Edits to a minibinder against an RsiG-like domain

The target is a bacterial RsiG-like domain-containing protein.

Target sequence: MQSERRRIDQVKDAEFLDNITAIPIDELRSRRDLAEEVETELSYYRRLLHGRLDVLAFEQRRRRGEEDRSLIDALTEILTGHDNPRPGQPAGAGPGRHLTIELPDLPLQGRRHLDRILGNDLMIRLGEMSEDELIEAREELASLESEISAYRVEVQAILDRLQAEVVHRYKTELGDSPLRQT

Starting binder sequence: SEAERVRRMVKRIWVKYFLENGLNAEAALRDVVREVKRMYENGELTDRQLLVAIGAIADGYDLARYYPPELLQ

This is the structural model for those sequences.
Amino acid sequence: MQSERRRIDQVKDAEFLDNITAIPIDELRSRRDLAEEVETELSYYRRLLHGRLDVLAFEQRRRRGEEDRSLIDALTEILTGHDNPRPGQPAGAGPGRHLTIELPDLPLQGRRHLDRILGNDLMIRLGEMSEDELIEAREELASLESEISAYRVEVQAILDRLQAEVVHRYKTELGDSPLRQT
Amino acid sequence: SEAERVRRMVKRIWVKYFLENGLNAEAALRDVVREVKRMYENGELTDRQLLVAIGAIADGYDLARYYPPELLQ
């Protein structure tokens, strides 16, 4: 029996911010790092959902005659989330990292959670969807994106409090040290 | 089914370019999109098959970013 609580559940626990002005700096940093990991995962989920929503929205506009480009010509721009009006390569994108290395460190249930969010054939069945099915898929994903975004805002507020205390401690510990040398 | 054949074809293309690009999902995406577009322009895919392929491209990008071992199987 392991009681490994999901990292998002730990971060959202009412006691997670208890005594942050008094706990050891190492524990404070550990809580900050955990909140940052959860925020990172929520941001990844949000990006994936936005990509799916943008593809569905583009296809809907195409079917309605409101888009002149083919979906394949716009697809890379849509999926990478770049807002460059003249796509050719990602603008402002960070270095291409191996997400495999980061996925094992994601908060609990990252792969299974993603499967639940996206674990359907919606994108694979895009060519088989009626207009009504397309509308329903967009509504379902938008509702899920709204939920993820709400969690992200809450976790960002928690992270902000922790980071502010880390900074405060760094400033006061340097000034309060009786052994300032070495 | 014909849709399943298209999905399997796109997965093979994803695996090829994901490996060639050193497991870089964005770089692989560019190559996958380019190859599927060429196939369509050469008449190898119908309009409906292209939409199936586009869905499979998006799914593969999610796997490449989030579940690479599942993509590579």

Every structure and outcome described here was computed, and none was measured in an experiment.

The first edit to the starting design, our initial reference, was Y67H. Y67 sat in a binder loop and made no consistent contact with the target. With Y67H, the predicted association held about level, and the reference was kept. The binder settled differently, with H67 against target T100 and I101 and hydrogen-bonded to the I101 backbone, but these contacts brought no evident advantage.

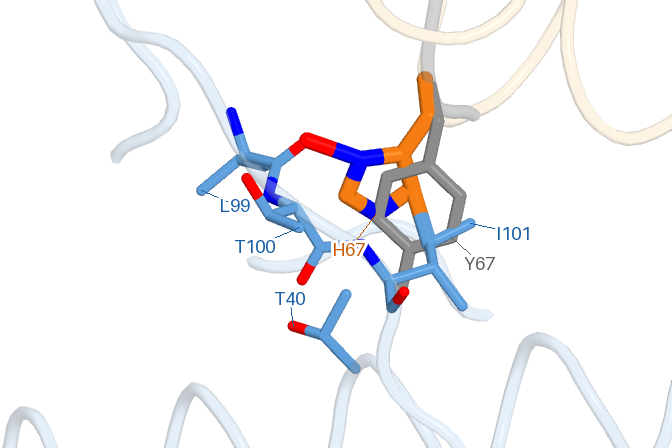
Y67H near target T40, L99, T100 and I101, with the old side chain in gray, the new one in orange and target residues in blue. Dashes in these pictures mark polar contacts in a single prediction; some don't hold up in repeat predictions, and the text doesn't count them.

E70K reversed a charge in the binder's fourth helix, where the glutamate had no lasting hold on the target. Of the two, reference and variant, neither was the better predicted binder, so E70 stayed. The lysine also remained clear of the target, which probably explains why its charge mattered so little.

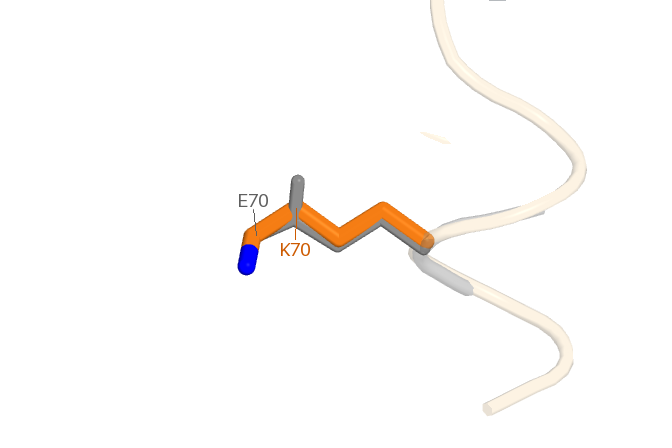
E70K, with no target residue close enough to be drawn.

R65Q, in the third helix, replaced an arginine that lay close to another positive charge, target R47. This variant was predicted to associate far more readily and became the reference. Q65 only grazed R47, but the binder repositioned: its D62 now lay against R47 and formed a salt bridge with it, and its I54 reached target M123. Removing the repulsion probably let this helix seat more comfortably.

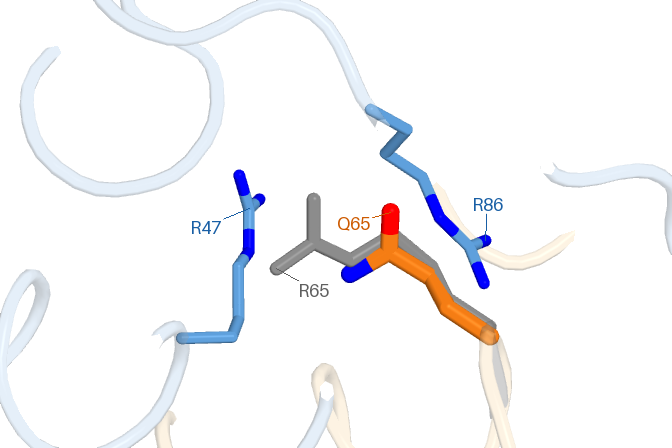
R65Q beside target R47 and R86.

L29E put a carboxylate in the second helix, where the leucine rested against target T76 and L79. Predicted association deteriorated sharply, and the edit was dropped. The variant could not be placed on the target with confidence, so there were no new contacts to read. A likely cause is the cost of stripping water from a charge to bury it against a largely nonpolar patch.

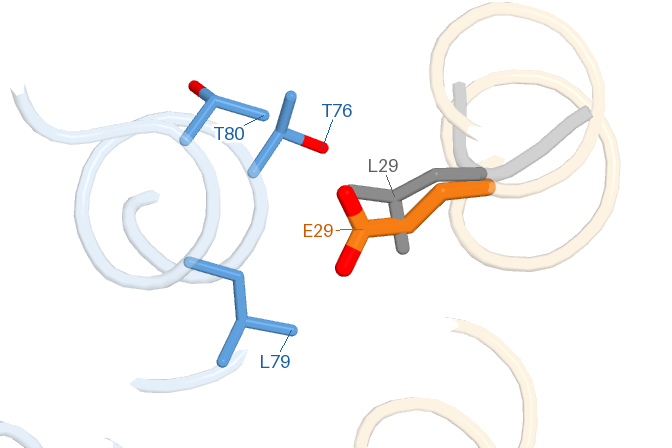
L29E laid onto the reference's pose, near target T76, L79 and T80.

Y66F removed the hydroxyl from a third-helix tyrosine that contacted target S43, Y44 and R47. The reference was by far the better predicted binder of the two, and it stood. In a shifted arrangement, F66 kept Y44 and R47 but exchanged S43 for L99. Binder D62 lost its contact and salt bridge with R47, and binder Y67 left target T40. The hydroxyl may have helped position the ring beside polar neighbors, although it had shown no specific hydrogen bond.

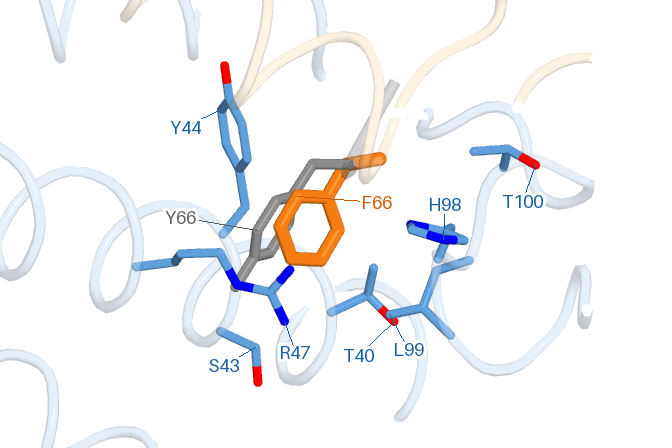
Y66F among target T40, S43, Y44, R47 and L99.

E70Y placed an aromatic ring at a position where the glutamate now just brushed target L99. The variant was predicted to associate far less readily than the reference and was set aside. Y70 found no stable partner, and the binder moved, its I54 leaving target M123 and its D62 no longer resting against target Y44 and R47. The contacts do not explain why tyrosine did this when lysine had been tolerated in the starting design.

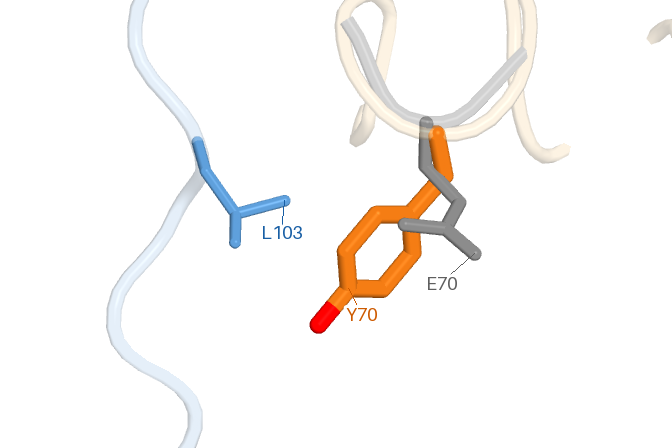
E70Y near target L103.

Q65D introduced a negative charge where the glutamine lightly touched target R47. With this edit, modelled association fell steeply, so Q65 was retained. D65 did form a salt bridge with R47, but binder D62 lost its own, along with its contact with target Y44, and binder Y66 came away from R47. The repositioned binder gained contacts elsewhere, including with target L48, R52 and L75, to no avail. The two aspartates may have competed for one arginine. Since arginine had also fared poorly at 65, a neutral residue seemed the best fit.

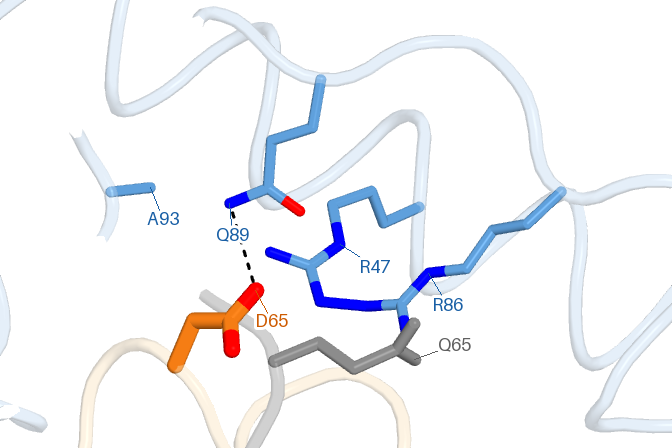
Q65D with target R47, R86, Q89 and A93.

L51I moved the side-chain branch closer to the backbone at a third-helix position that touched target L126. Between the two, the predictions strongly favored the reference, which was kept. I51 contacted target M123 instead, while binder I54 lost M123 and the more distant binder D62 lost its contact and salt bridge with target R47. The altered shape may have disturbed how this particular binder's helix was seated.

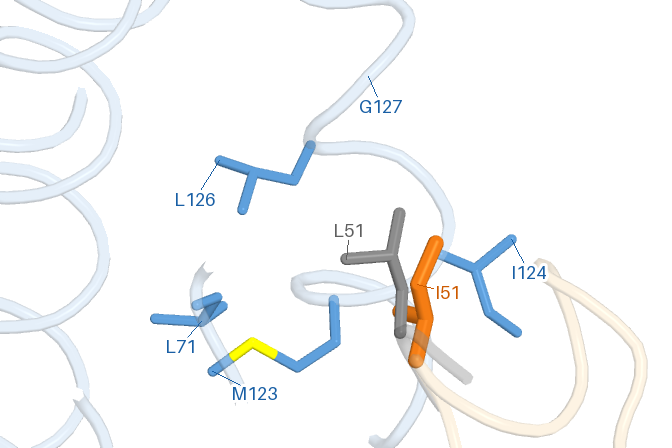
L51I among target L71, M123, I124, L126 and G127.

R7F, in the first helix, replaced an arginine that skimmed target G119, N120 and I124. The variant was predicted to associate much less readily and was not carried forward. F7 lay more fully against N120 and I124, but the binder shifted. Its D62 drew away from target Y44 and R47 and paired with R52, and its I54 lost target M123. Accommodating a rigid ring at the edge may have cost better contacts in the middle.

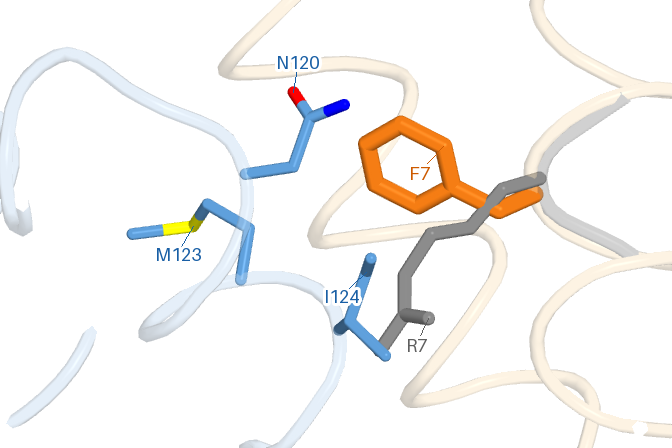
R7F beside target N120, M123 and I124.

A58Y greatly enlarged a third-helix residue that touched target L79. Predicted association deteriorated markedly, and the alanine stayed. Y58 kept L79, reached target G51 and hydrogen-bonded to its backbone, and binder Y66 gained a hydrogen bond to target R47. Binder D62, however, lost its contacts with R47 and L48, including the salt bridge. The ring probably needed more room than the closely fitted helices offered.

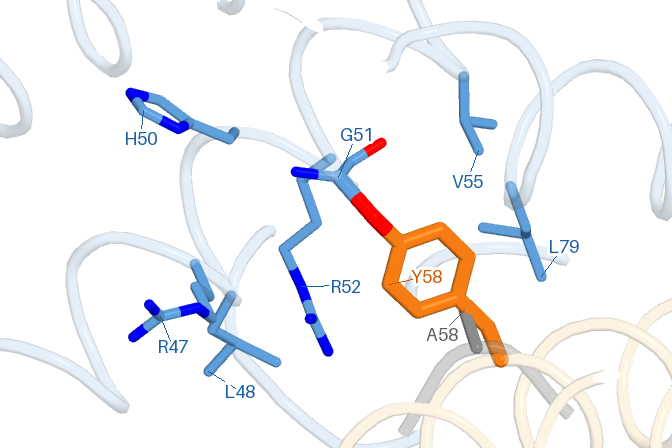
A58Y among target R47, L48, G51, R52, V55 and L79.

D62V replaced the third-helix aspartate that lay against target Y44, R47 and L48 and formed the salt bridge with R47. Of the two, the variant was the better predicted binder, and it became the reference, carrying R65Q with it. V62 kept all three neighbors without the bridge. Contacts also appeared between binder A3 and target N120, binder V33 and target L75, and binder D59 and target L48. An aromatic ring, a leucine and the aliphatic stem of an arginine make a fairly nonpolar site, which probably suited valine better than a carboxylate. The bridge was thus dispensable, and its loss in earlier variants may have been more a symptom of poor seating than the cause.

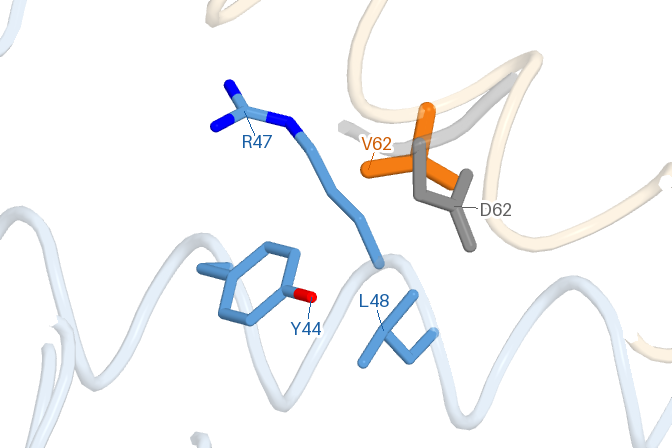
D62V with target Y44, R47 and L48.

V36I added one carbon to a second-helix residue at the fringe of target I72. The variant was predicted to associate about as readily as the reference, which remained in place. I36 still only grazed I72, so the extra carbon apparently buried little. Binder A3 and Y67 lost their contacts with target N120 and T40 at no evident cost.

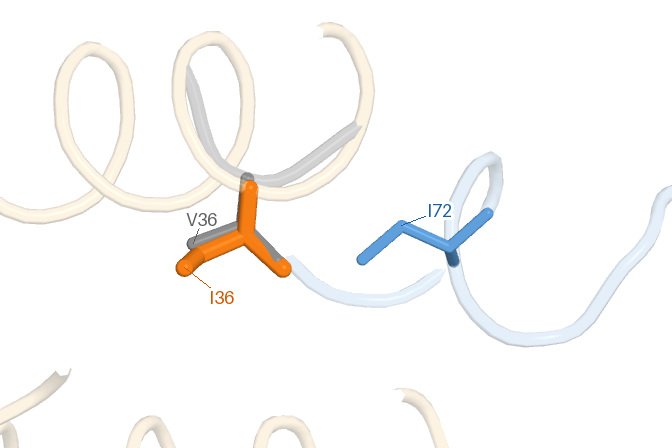
V36I beside target I72.

G55L added a side chain to a third-helix glycine whose backbone hydrogen-bonded to target R52. Predicted association held, and the glycine was kept. L55 reached target M123, but the hydrogen bond was gone, as were the contacts of binder I54 with M123, binder L50 with target I72 and binder Y66 with target P90. Gains and losses seem to have roughly cancelled.

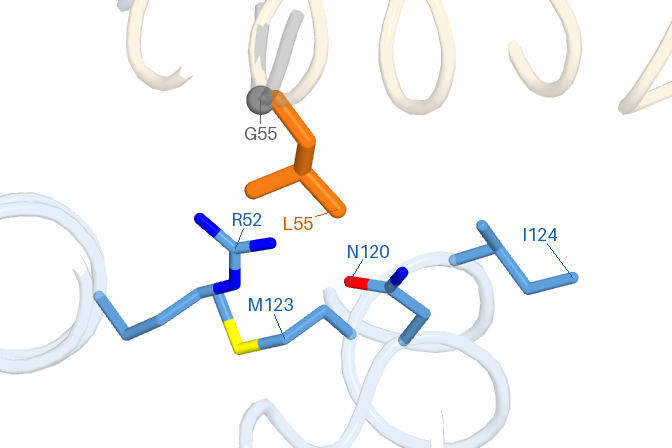
G55L near target R52, N120, M123 and I124.

L51I was then tested in the reference containing V62, where the leucine still touched target L126. Neither design was the better predicted binder, and L51 remained. This time I51 kept L126 while adding M123, and only the contacts of binder A3 with target N120 and binder Y66 with target P90 went. The same edit had been very costly alongside D62, so valine at 62 may have made the interface more forgiving of a small change in shape.

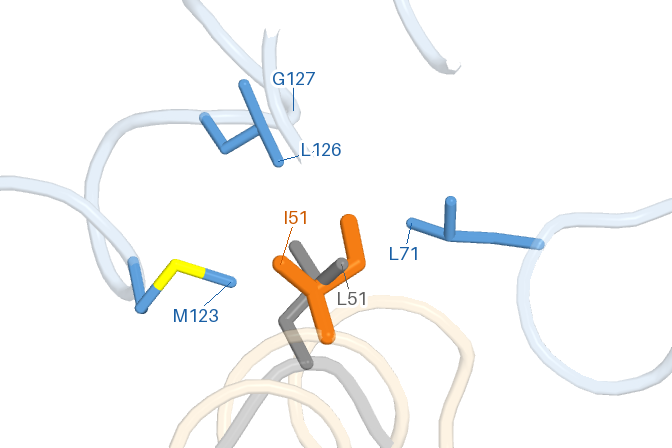
L51I in the V62 binder, among target L71, M123, L126 and G127.

I54Y changed a third-helix residue nestled among target V55, L71, I72, L75 and M123. The variant was predicted to associate far less readily and was discarded. Y54 retained only L71 and I72, and the binder shifted, losing contacts at A3, L50 and Y67. New hydrogen bonds from Y54 and binder Y66 to the backbone of target I72 and Y44, respectively, did not compensate. The long, flat tyrosine was probably a poor match for a hydrophobic pocket that isoleucine had filled well.

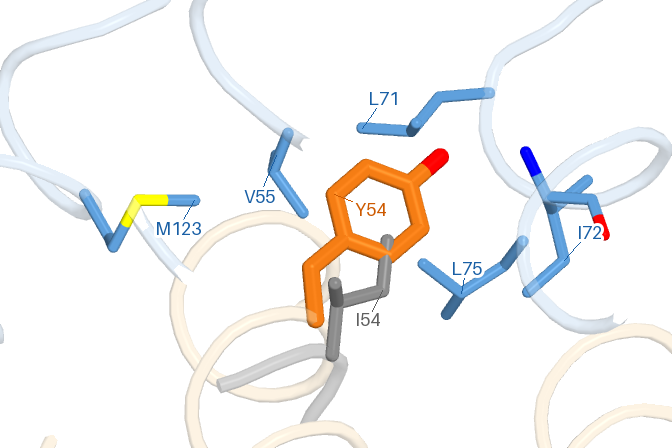
I54Y among target V55, L71, I72, L75 and M123.

Q65S shortened the glutamine, which in this reference had no persistent target contact. With Q65S, modelled association was essentially unchanged, so Q65 stayed. The serine made only glancing contact with target G94. This fitted the idea that position 65 mainly needed to keep charge away from target R47.

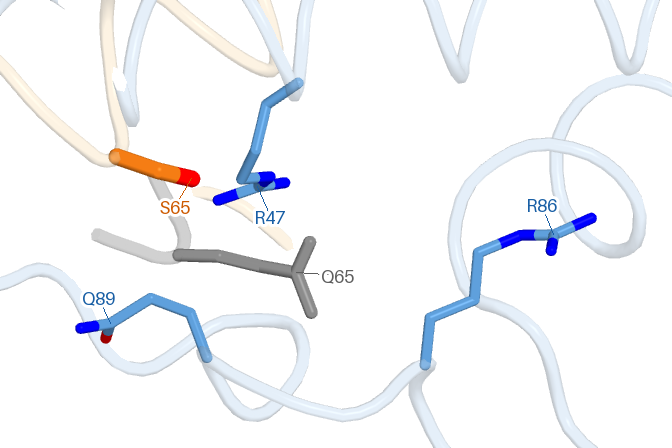
Q65S near target R47, R86 and Q89.

A3L enlarged a first-helix alanine that touched target N120. The comparison predicted no better binder of the two, and the reference stood. L3 leaned on target I124 instead, apparently trading one peripheral contact for another of similar worth.

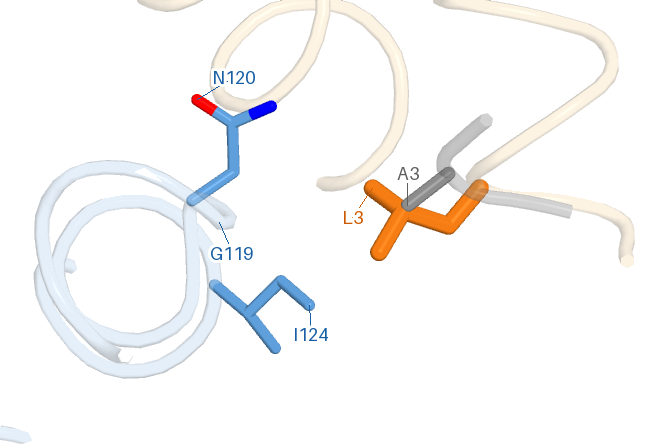
A3L beside target G119, N120 and I124.

L63F substituted an aromatic ring for a third-helix leucine lying against target Y44. The variant was predicted to associate as readily as the reference and was not adopted. F63 kept Y44, while the contact with target T40 passed from binder Y67 to Y66. Either hydrophobic side chain seemed able to cover this spot.

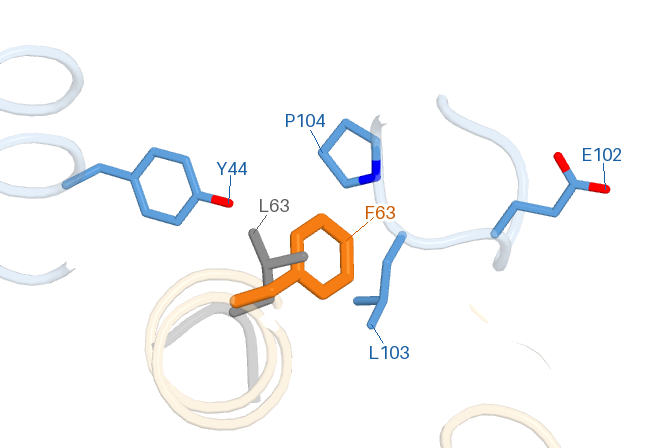
L63F with target Y44, E102, L103 and P104.

The best design overall therefore carried R65Q and D62V. It was predicted to bind far better than the starting design, with a confidently modelled interface.

Final binder sequence: SEAERVRRMVKRIWVKYFLENGLNAEAALRDVVREVKRMYENGELTDRQLLVAIGAIADGYVLAQYYPPELLQ

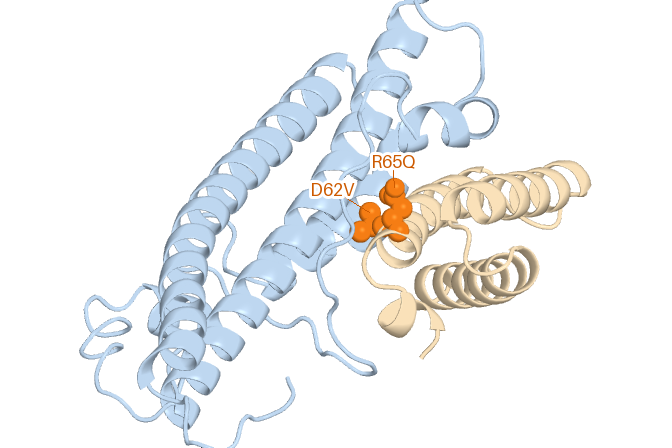
The final complex, with the target in pale blue, the binder in pale orange and the side chains that differ from the start as orange spheres.

For this target, the predictions favor a closely fitted, mostly hydrophobic face built from the binder's second and third helices. They favor a branched aliphatic residue at 54 for the pocket around target V55, L71, I72, L75 and M123, a nonpolar one at 29 against T76 and L79, and a small one at 58 beside L79. Around target Y44, R47 and L48, they prefer valine to aspartate at 62, a neutral polar residue at 65, tyrosine at 66 and either leucine or phenylalanine at 63. Salt bridges from binder K37, R48 and D59 to target D73, E128 and R52 accompanied this core, though no edit tested them.

Binder positions 3, 36, 55 and 67 accepted the substitutions tried without predicted gain, and 51 accepted isoleucine only once V62 was present. The predictions argue against charge at 29 or 65, and against the large aromatic residues tried at 7, 54, 58 and 70. A new hydrogen bond or salt bridge was not favored when it came at the expense of the third helix's fit against the target.